# Swapping residues in a minibinder against a Uma2 family endonuclease

The target is a Uma2 family endonuclease from Aphanizomenonaceae, and the sequence shown may be only one domain of it.

Target sequence: MPFYAIYEVEKSSVEVYHLVDGKYEKMPANERGHFPIPPMGVELGIQQDTEIPCLRWWTRDGEMLLTGNERADEQQRRADEQQQRADQERQQKEKLAAYLKSIGVNPDEIP

Starting minibinder: SDDGYSLHVIIRNGRPAVYLRPAGDDDDPDDPPEDPREEVSPEELQRYERPYRLLLELIPIIINPP

The predicted pose of the binder on its target:
């Protein structure tokens, strides 16, 4: 089923039409404000949470599809968080080990 | 103003094509653009590169998911 979308960049507006009985009819937005495109399994919609709104592709669950650069940035952010968490755990284990060693300088092995 | 472009996405058989069309043209949804080959200069593409790229870059992944 053919679809036809018109996105006006300066207005940040989109209209989507689909072919019904030989004529393009305007498609209403769904509850997310997006326009489902069933043959592609995605939705069209405007990203509102940025300084300059832009037309994007979205999953059927309402998650925005990320470009390769965006995915790389997200993977780097997660790697940095994992490294920070590992460093924090190492520091806590080192603190505990140092404390245990300090009190083990004083062991109560046998009365 | 009316200087600039609109992005037109035409989807047939699950295959999208993205075109830039001059703003201010009469848009008739009952008669979509007949000539998708309208050329855009490199200077105009720089102005609208981000919105164009955000749509176009993901098309191969959407139609052929890994």
């Amino acid at each position: 089923m053919p679809f036809y979308a018109i996105y006006e960049v300066e207005k940040s507006s989109v209209e989507v039409y689909h072919l019904v009985d030989g004529k393009y009819e305007k498609m209403p937005a769904n509850e997310r404000g997006h326009f489902p495109i069933p043959p592609m399994g995605v939705e069209l919609g405007i990203q509102q949470d940025t300084e300059i709104p832009c037309l994007r592709w979205w999953t059927r669950d309402g998650e925005m599809l990320l470009t390769g650069n965006e995915r790389a940035d997200e993977q780097q952010r997660r790697a940095d968080e994992q490294q920070q968490r590992a460093d924090q755990e190492r520091q806590q284990k080192e603190k505990l080990a140092a404390y245990l060693k300090s009190i083990g300088v004083n062991p109560d092995e046998i009365p | 103003s009316d200087d600039g472009y609109s992005l037109h996405v035409i989807i047939r058989n699950g295959r999208p094509a993205v075109y830039l069309r001059p703003a201010g043209d009469d848009d008739d949804p009952d008669d979509p653009p007949e000539d998708p080959r309208e050329e855009v200069s490199p200077e105009e593409l720089q102005r609208y590169e981000r919105p164009y790229r955000l749509l176009l870059e993901l098309i191969p992944i959407i139609i052929n998911p890994p």

Every structure and every outcome below comes from a structure prediction model; nothing here has been tested at the bench.

## The first strand and the loops around it

The first candidate carries I11Q + P29E, and it is inferior to the starting design by the score. In the start, I11 sits on the binder's first strand, pairs backbone to backbone with the target's F3, and packs against F3, I37 and M40. P29, in a long loop, rests on the target's Y17. The model gives no reliable pose for the variant, so its new contacts are unknown. Glutamine puts a polar group where an oily one met a largely oily patch, which may be part of the problem, but the two swaps can't be separated. The start remains the best design so far.

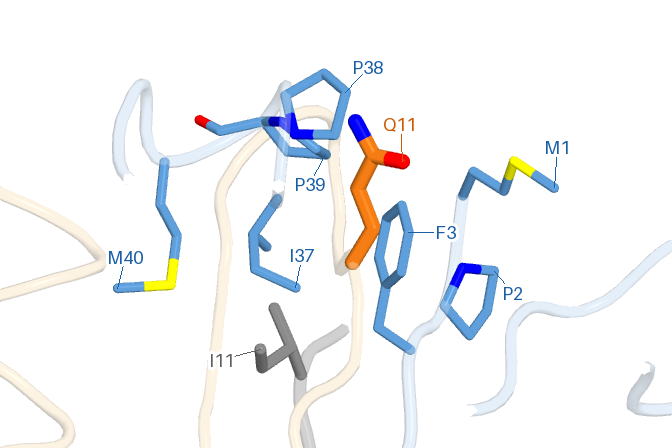
Close-up of I11Q, with the variant laid onto the earlier design's pose: old side chain gray, new one orange, and target residues including F3, I37 and M40 in blue. Only one of the repeated predictions is pictured each time, with dashes for its possible hydrogen bonds; some don't hold up in repeat predictions, and the text doesn't count them.

Next door on the same strand, the candidate I10K is a poorer predicted binder, and it isn't carried forward. I10 packs on the target's Y4. Lysine is long and charged, and it probably gives up the hydrophobic contact that isoleucine offers the tyrosine ring. Again the pose is too uncertain to say where the new side chain goes.

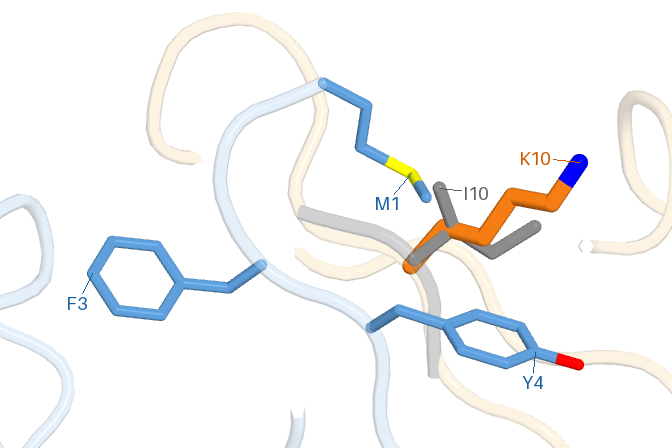
Close-up of I10K, with the target's M1, F3 and Y4.

Now a pair of tryptophans: R12W + P51W. This candidate is less likely to bind, by the model, so the start holds its place. R12, further along the strand, only grazes the target's P2, while P51, at the second helix, packs on the target's V9. Two much bulkier side chains may be hard to fit, though without a trustworthy pose that is a guess, and neither swap can be singled out.

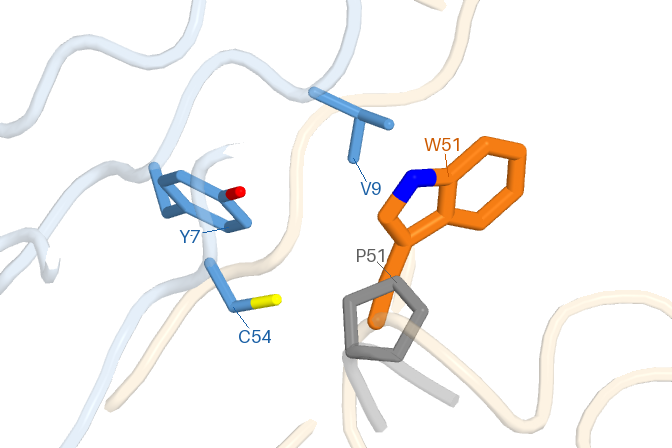
Close-up of P51W, with the target's Y7, V9 and C54.

V9R, in the middle of the binder's strand, is predicted to be strongly deleterious and is dropped. The binder's V9 forms a backbone-to-backbone hydrogen bond with the target's A5. Any residue could in principle keep that bond, so the trouble more likely lies in replacing a hydrophobic side chain with a polar, charged one. The model doesn't settle on a pose that would confirm it.

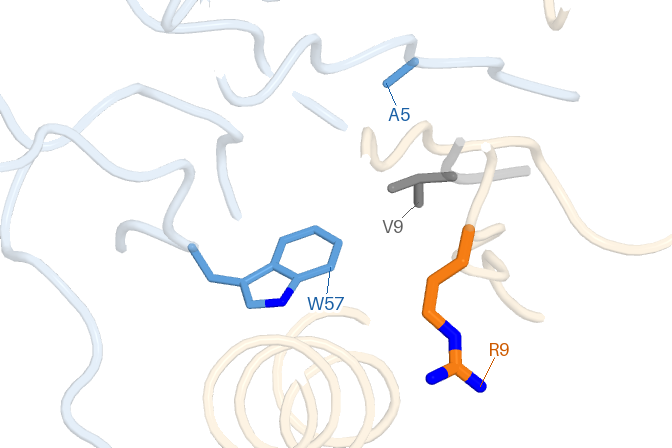
Close-up of V9R, with the variant laid onto the earlier design's pose, and the target's A5 and W57.

V9T is a much gentler change at the same position, since threonine is close to valine in size. Predicted affinity still falls a long way, and the start stays in front. The pose is once more unreliable. Because size barely changes here, the shared feature of the two candidates is the lost hydrophobic character, which is the likelier reason for both results.

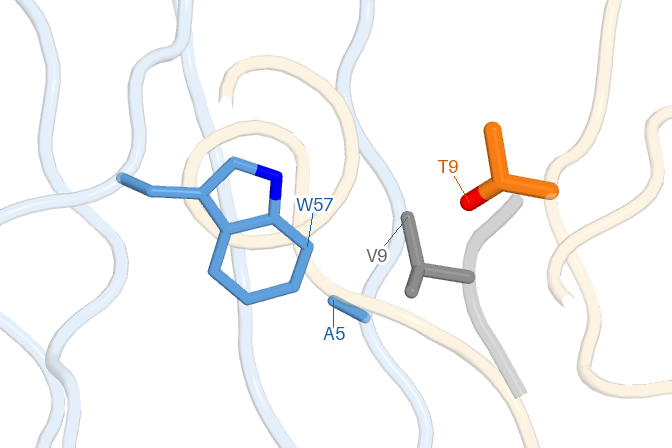
Close-up of V9T, with the variant laid onto the earlier design's pose, and the target's A5 and W57.

The candidate G14K + Y48Q ranks below the best design so far, which is kept. G14, in the turn after the strand, lightly touches the target's P39 and M40. Y48, in the loop leading to the second helix, packs on the target's V9. Glutamine lacks tyrosine's aromatic ring, so weaker packing there is plausible, but the lysine may matter just as much, and no dependable pose shows which.

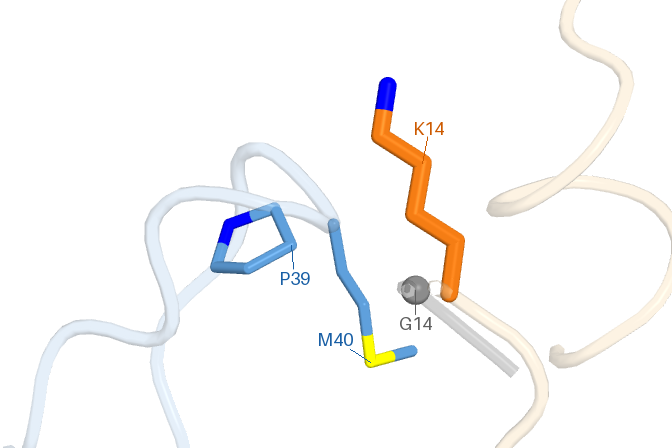
Close-up of G14K, with the target's P39 and M40.

## The long loop and the second helix

P32V + L58Q pairs a loop swap with a helix swap, and this candidate is superior by the score, so it becomes the best design so far. P32 had packed on the target's Y4 and Y24; V32 keeps only Y4. L58 had packed on W57, L65 and L66. Q58 instead hydrogen-bonds to the target's R56 and, through its side chain, to the backbone of W57 and L65, while still packing on R56 and W57. A polar side chain that can satisfy polar groups on the target is a reasonable explanation, but the two swaps came together, so the credit stays shared. Elsewhere, Y5 gains a backbone pairing with the target's V9, and the binder's V9 and I11 now pack on W57.

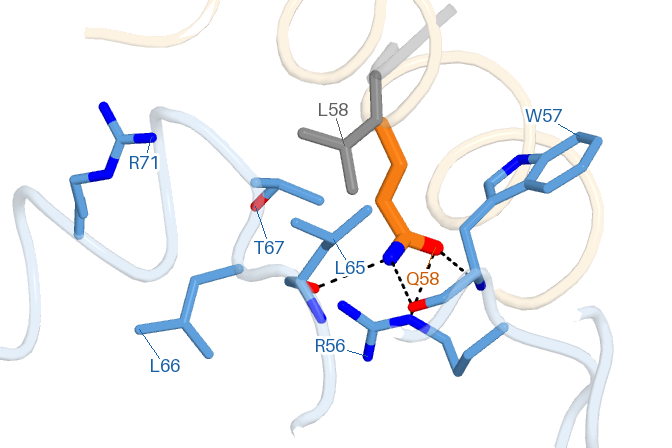
Close-up of L58Q, with the target's R56, W57, L65, L66, T67 and R71.

D27L, in the long loop, is predicted to be beneficial, and it is carried forward. D27 packed on the target's I6 but also sat near E8, another negative charge. L27 removes that likely repulsion, and its backbone now hydrogen-bonds to the target's Y4. V32 loses its packing on Y4, while Y48 picks up a contact with E10.

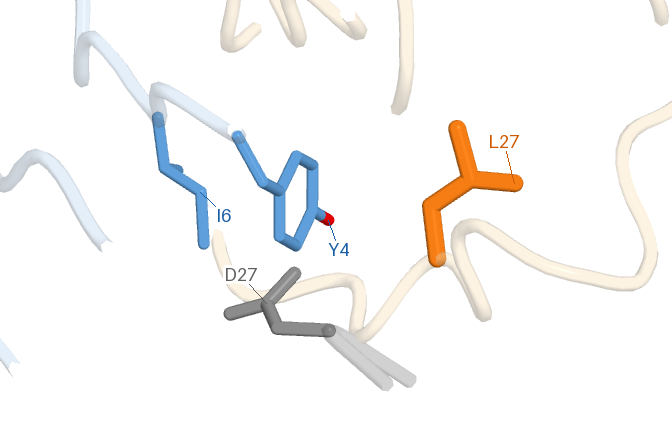
Close-up of D27L, with the target's Y4 and I6.

Q58Y returns to the helix position changed earlier, and the result is a poorer predicted binder; Q58 stays. On paper, tyrosine does well: it keeps the hydrogen bond to R56, adds one to E70, reaches the backbone of L65, L66 and T67, and packs on W57, L65, L66 and T67. What it gives up is the bond to W57's backbone. Around it, I11 loses W57, Y48 loses E10, and the binder's R50 ends up near the target's R56, a like charge. The added contacts don't explain the drop, though the bulkier ring may disturb its surroundings.

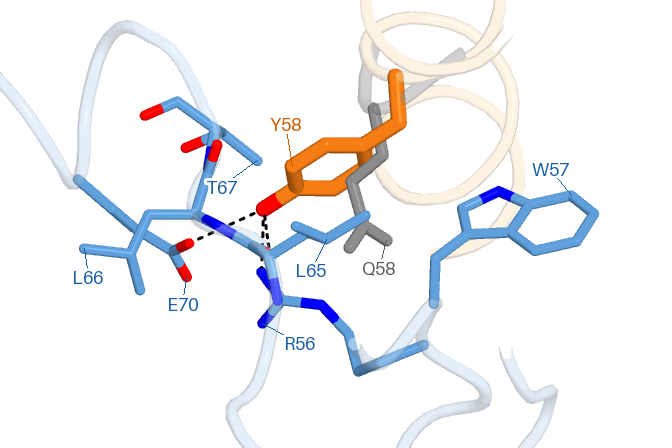
Close-up of Q58Y, with the target's R56, W57, L65, L66, T67 and E70.

With L55F, one turn back on the same helix, predicted affinity rises sharply, and this candidate becomes the best design so far. The binder's L55 packed on the target's L55, R56 and W57, with its backbone hydrogen-bonded to W57. F55 keeps all of that and also reaches L44. The larger aromatic side chain probably fills this mostly hydrophobic patch better. Y5 and P51 now pack on the target's V9 and Y48 on I52, though S6 loses E8 and Y48 loses its packing on E10.

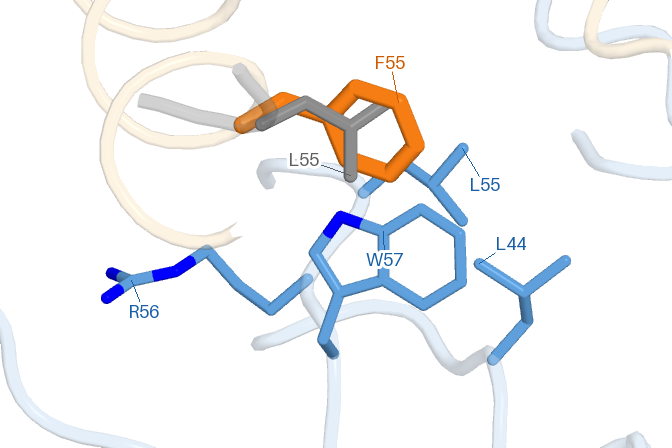
Close-up of L55F, with the target's L44, L55, R56 and W57.

E57D shortens an acidic side chain on the helix without changing its charge. It is far less likely to bind, by the model, and is set aside. E57 merely brushes the target's T67, whereas D57 packs on it, so the local contact actually improves. The losses are elsewhere: Y5 leaves the target's V9, Y48 leaves I52, and P51 leaves C54. Why a one-carbon change should cost so much is not clear from the contacts.

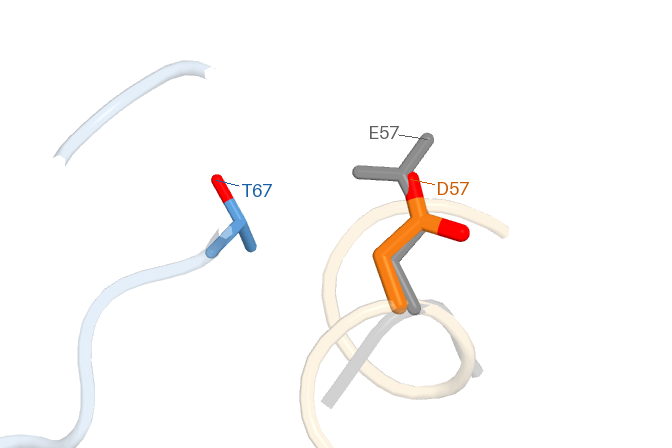
Close-up of E57D, with the target's T67.

## Along the strand again, and the turn into the helix

Y5D, near the start of the first strand, is inferior by the score, so Y5 is retained. Both residues pair backbone to backbone with the target's V9, but only tyrosine also packs on it. Aspartate is small and charged, a poor substitute for an aromatic ring against valine. Y48 also loses its packing on V9 and its hydrogen bond to E10, and P16 loses W57. New contacts from S6 to E8 and from Y52 to V9 don't make up for this.

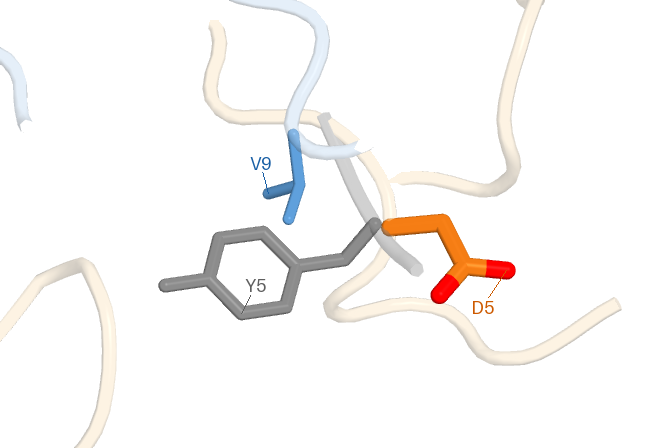
Close-up of Y5D, with the target's V9.

R12V, at the far end of the strand, is predicted to be strongly deleterious, leaving the best design unchanged. R12 does little visible work, only skimming the target's P2 and Y24, and V12 still skims P2. The swap removes a positive charge, which may matter, but such slight contacts can't account for the size of the fall. Y5 also loses the target's V9, P16 loses W57, and L27 trades its backbone hydrogen bond with Y4 for packing on it.

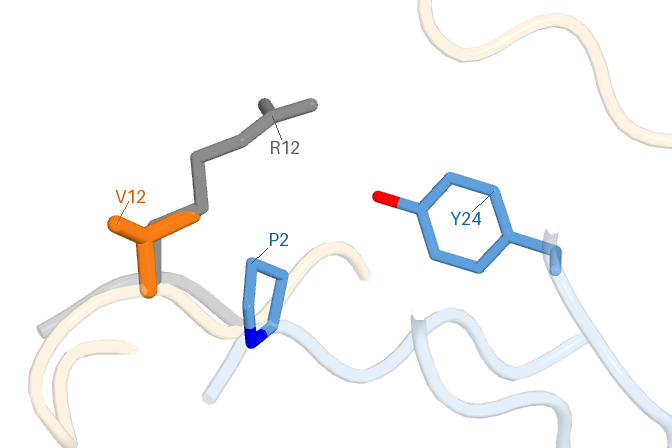
Close-up of R12V, with the target's P2 and Y24.

R47Q lies just before Y48, at the end of the first helix. Predicted affinity falls steeply, and the swap is rejected. Neither R47 nor Q47 holds a lasting contact with the target, so any effect is probably indirect. The neighboring Y48 loses its packing on V9 and I52 and its hydrogen bond to E10, which suggests that the arginine helps support that tyrosine.

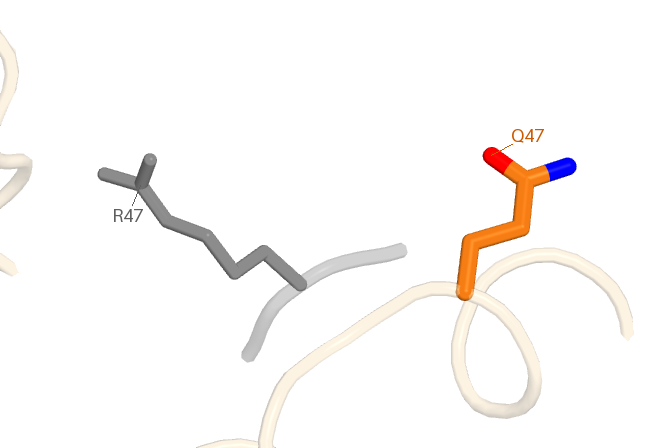
Close-up of R47Q, with the old binder laid onto the new pose and no target residue close enough to be drawn.

R12Y puts an aromatic residue at position 12, and the candidate is a far poorer predicted binder than the best design so far, which stands. Y12 touches P2 as lightly as the arginine did and loses the faint contact with Y24. The only other loss is P51's packing on the target's V9. As with valine, the positive charge is gone, a plausible but unproven cause.

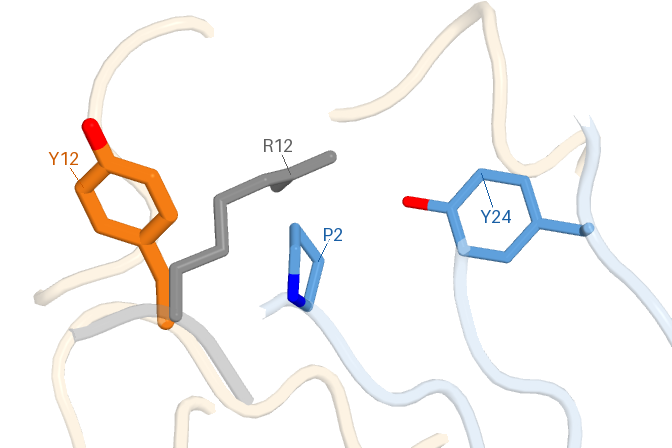
Close-up of R12Y, with the target's P2 and Y24.

Y48K tests the loop tyrosine on its own. It is less likely to bind, by the model, and Y48 is kept. The tyrosine packs on the target's V9 and I52 and hydrogen-bonds to E10; K48 settles into no lasting contact at all. Lysine has the right charge for E10 but no aromatic ring for the hydrophobic pair, a likely reason for the decline. P51 also loses C54, while S6 regains E8.

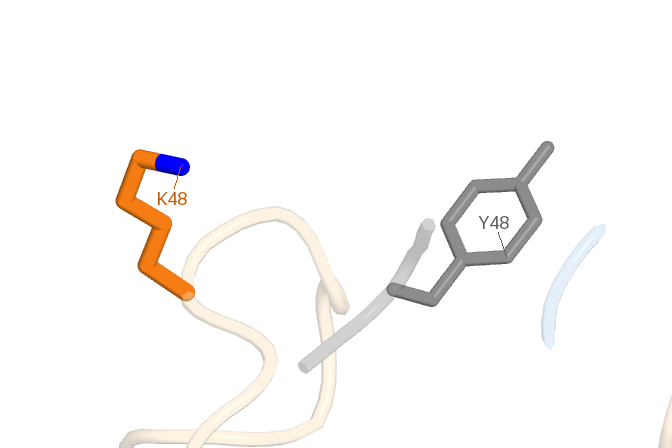
Close-up of Y48K, with the old binder laid onto the new pose and no target residue close enough to be drawn.

I10L + I62F joins a strand swap to a swap near the end of the second helix, and this candidate is inferior by a wide margin. It goes no further. L10 still packs on Y4, and F62 still packs on M40, V42, W57 and L65, just as the isoleucines did. The changes show up at a distance: Y5 and P51 leave the target's V9, and Y48 leaves I52. Perhaps the altered side-chain shapes shift the binder slightly, but neither swap can be blamed alone.

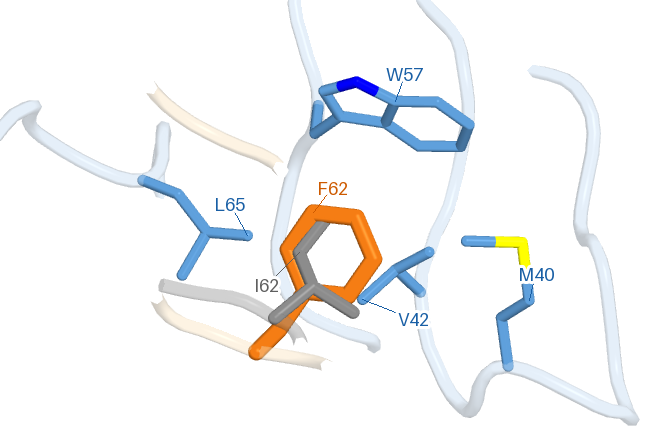
Close-up of I62F, with the target's M40, V42, W57 and L65.

H8F, on the first strand, is predicted to be highly deleterious, so H8 remains. Histidine hydrogen-bonds to the target's Y4 and packs on Y4 and I6. Phenylalanine keeps only I6. It is aromatic too, but it has no polar group to offer the tyrosine, which probably explains part of the loss. Y5 and Y48 also lose packing, on V9 and I52, and G24's backbone drops its hydrogen bond to E8.

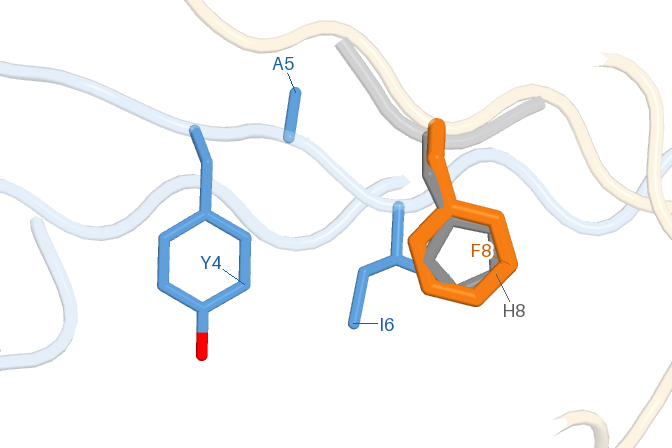
Close-up of H8F, with the target's Y4, A5 and I6.

The overall best is therefore the L55F candidate, which carries P32V + L58Q + D27L + L55F and is far superior to the start by the score.

Final design: SDDGYSLHVIIRNGRPAVYLRPAGDDLDPDDVPEDPREEVSPEELQRYERPYRLFLEQIPIIINPP

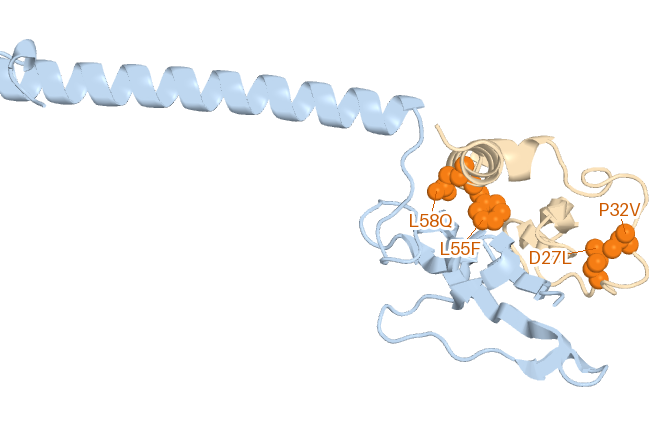
The whole final complex, target pale blue and binder pale orange, with the side chains that differ from the start shown as orange spheres.

## What this target wants from a binder

The predictions favor a first strand that pairs with the target's own edge, from F3 to V9, and keeps its side chains suited to each spot. Position 9 wants a hydrophobic residue, since both polar replacements fall far behind. Position 8 wants histidine's mix of ring and polar group, and position 5 an aromatic residue rather than an acid. Isoleucine looks best at 10: lysine does worse there, and leucine was tried only alongside another swap. Isoleucine at 11 also seems worth keeping, though its one replacement came in a pair.

On the second helix, position 55 favors a large aromatic side chain against L44, L55, R56 and W57. Position 58 seems to favor glutamine, which can bond to R56 and nearby backbone; its gain over leucine came with a loop swap, but tyrosine, tried alone, does worse despite more contacts. I62 covers M40, V42, W57 and L65, and phenylalanine there, tested only in a pair, brings no gain.

In the loops, Y48 earns its place by packing on V9 and I52 and bonding to E10. Position 27 does better with leucine than with an acid near E8.

Some positions matter more than their contacts suggest. Arginine at 12 and 47 and glutamate at 57 hardly touch the target, yet every replacement tried alone there is predicted to be much worse. The predictions favor leaving them alone, avoiding polar or charged swaps in the hydrophobic strand, keeping acids away from E8, and not treating a longer list of contacts as proof of a better binder.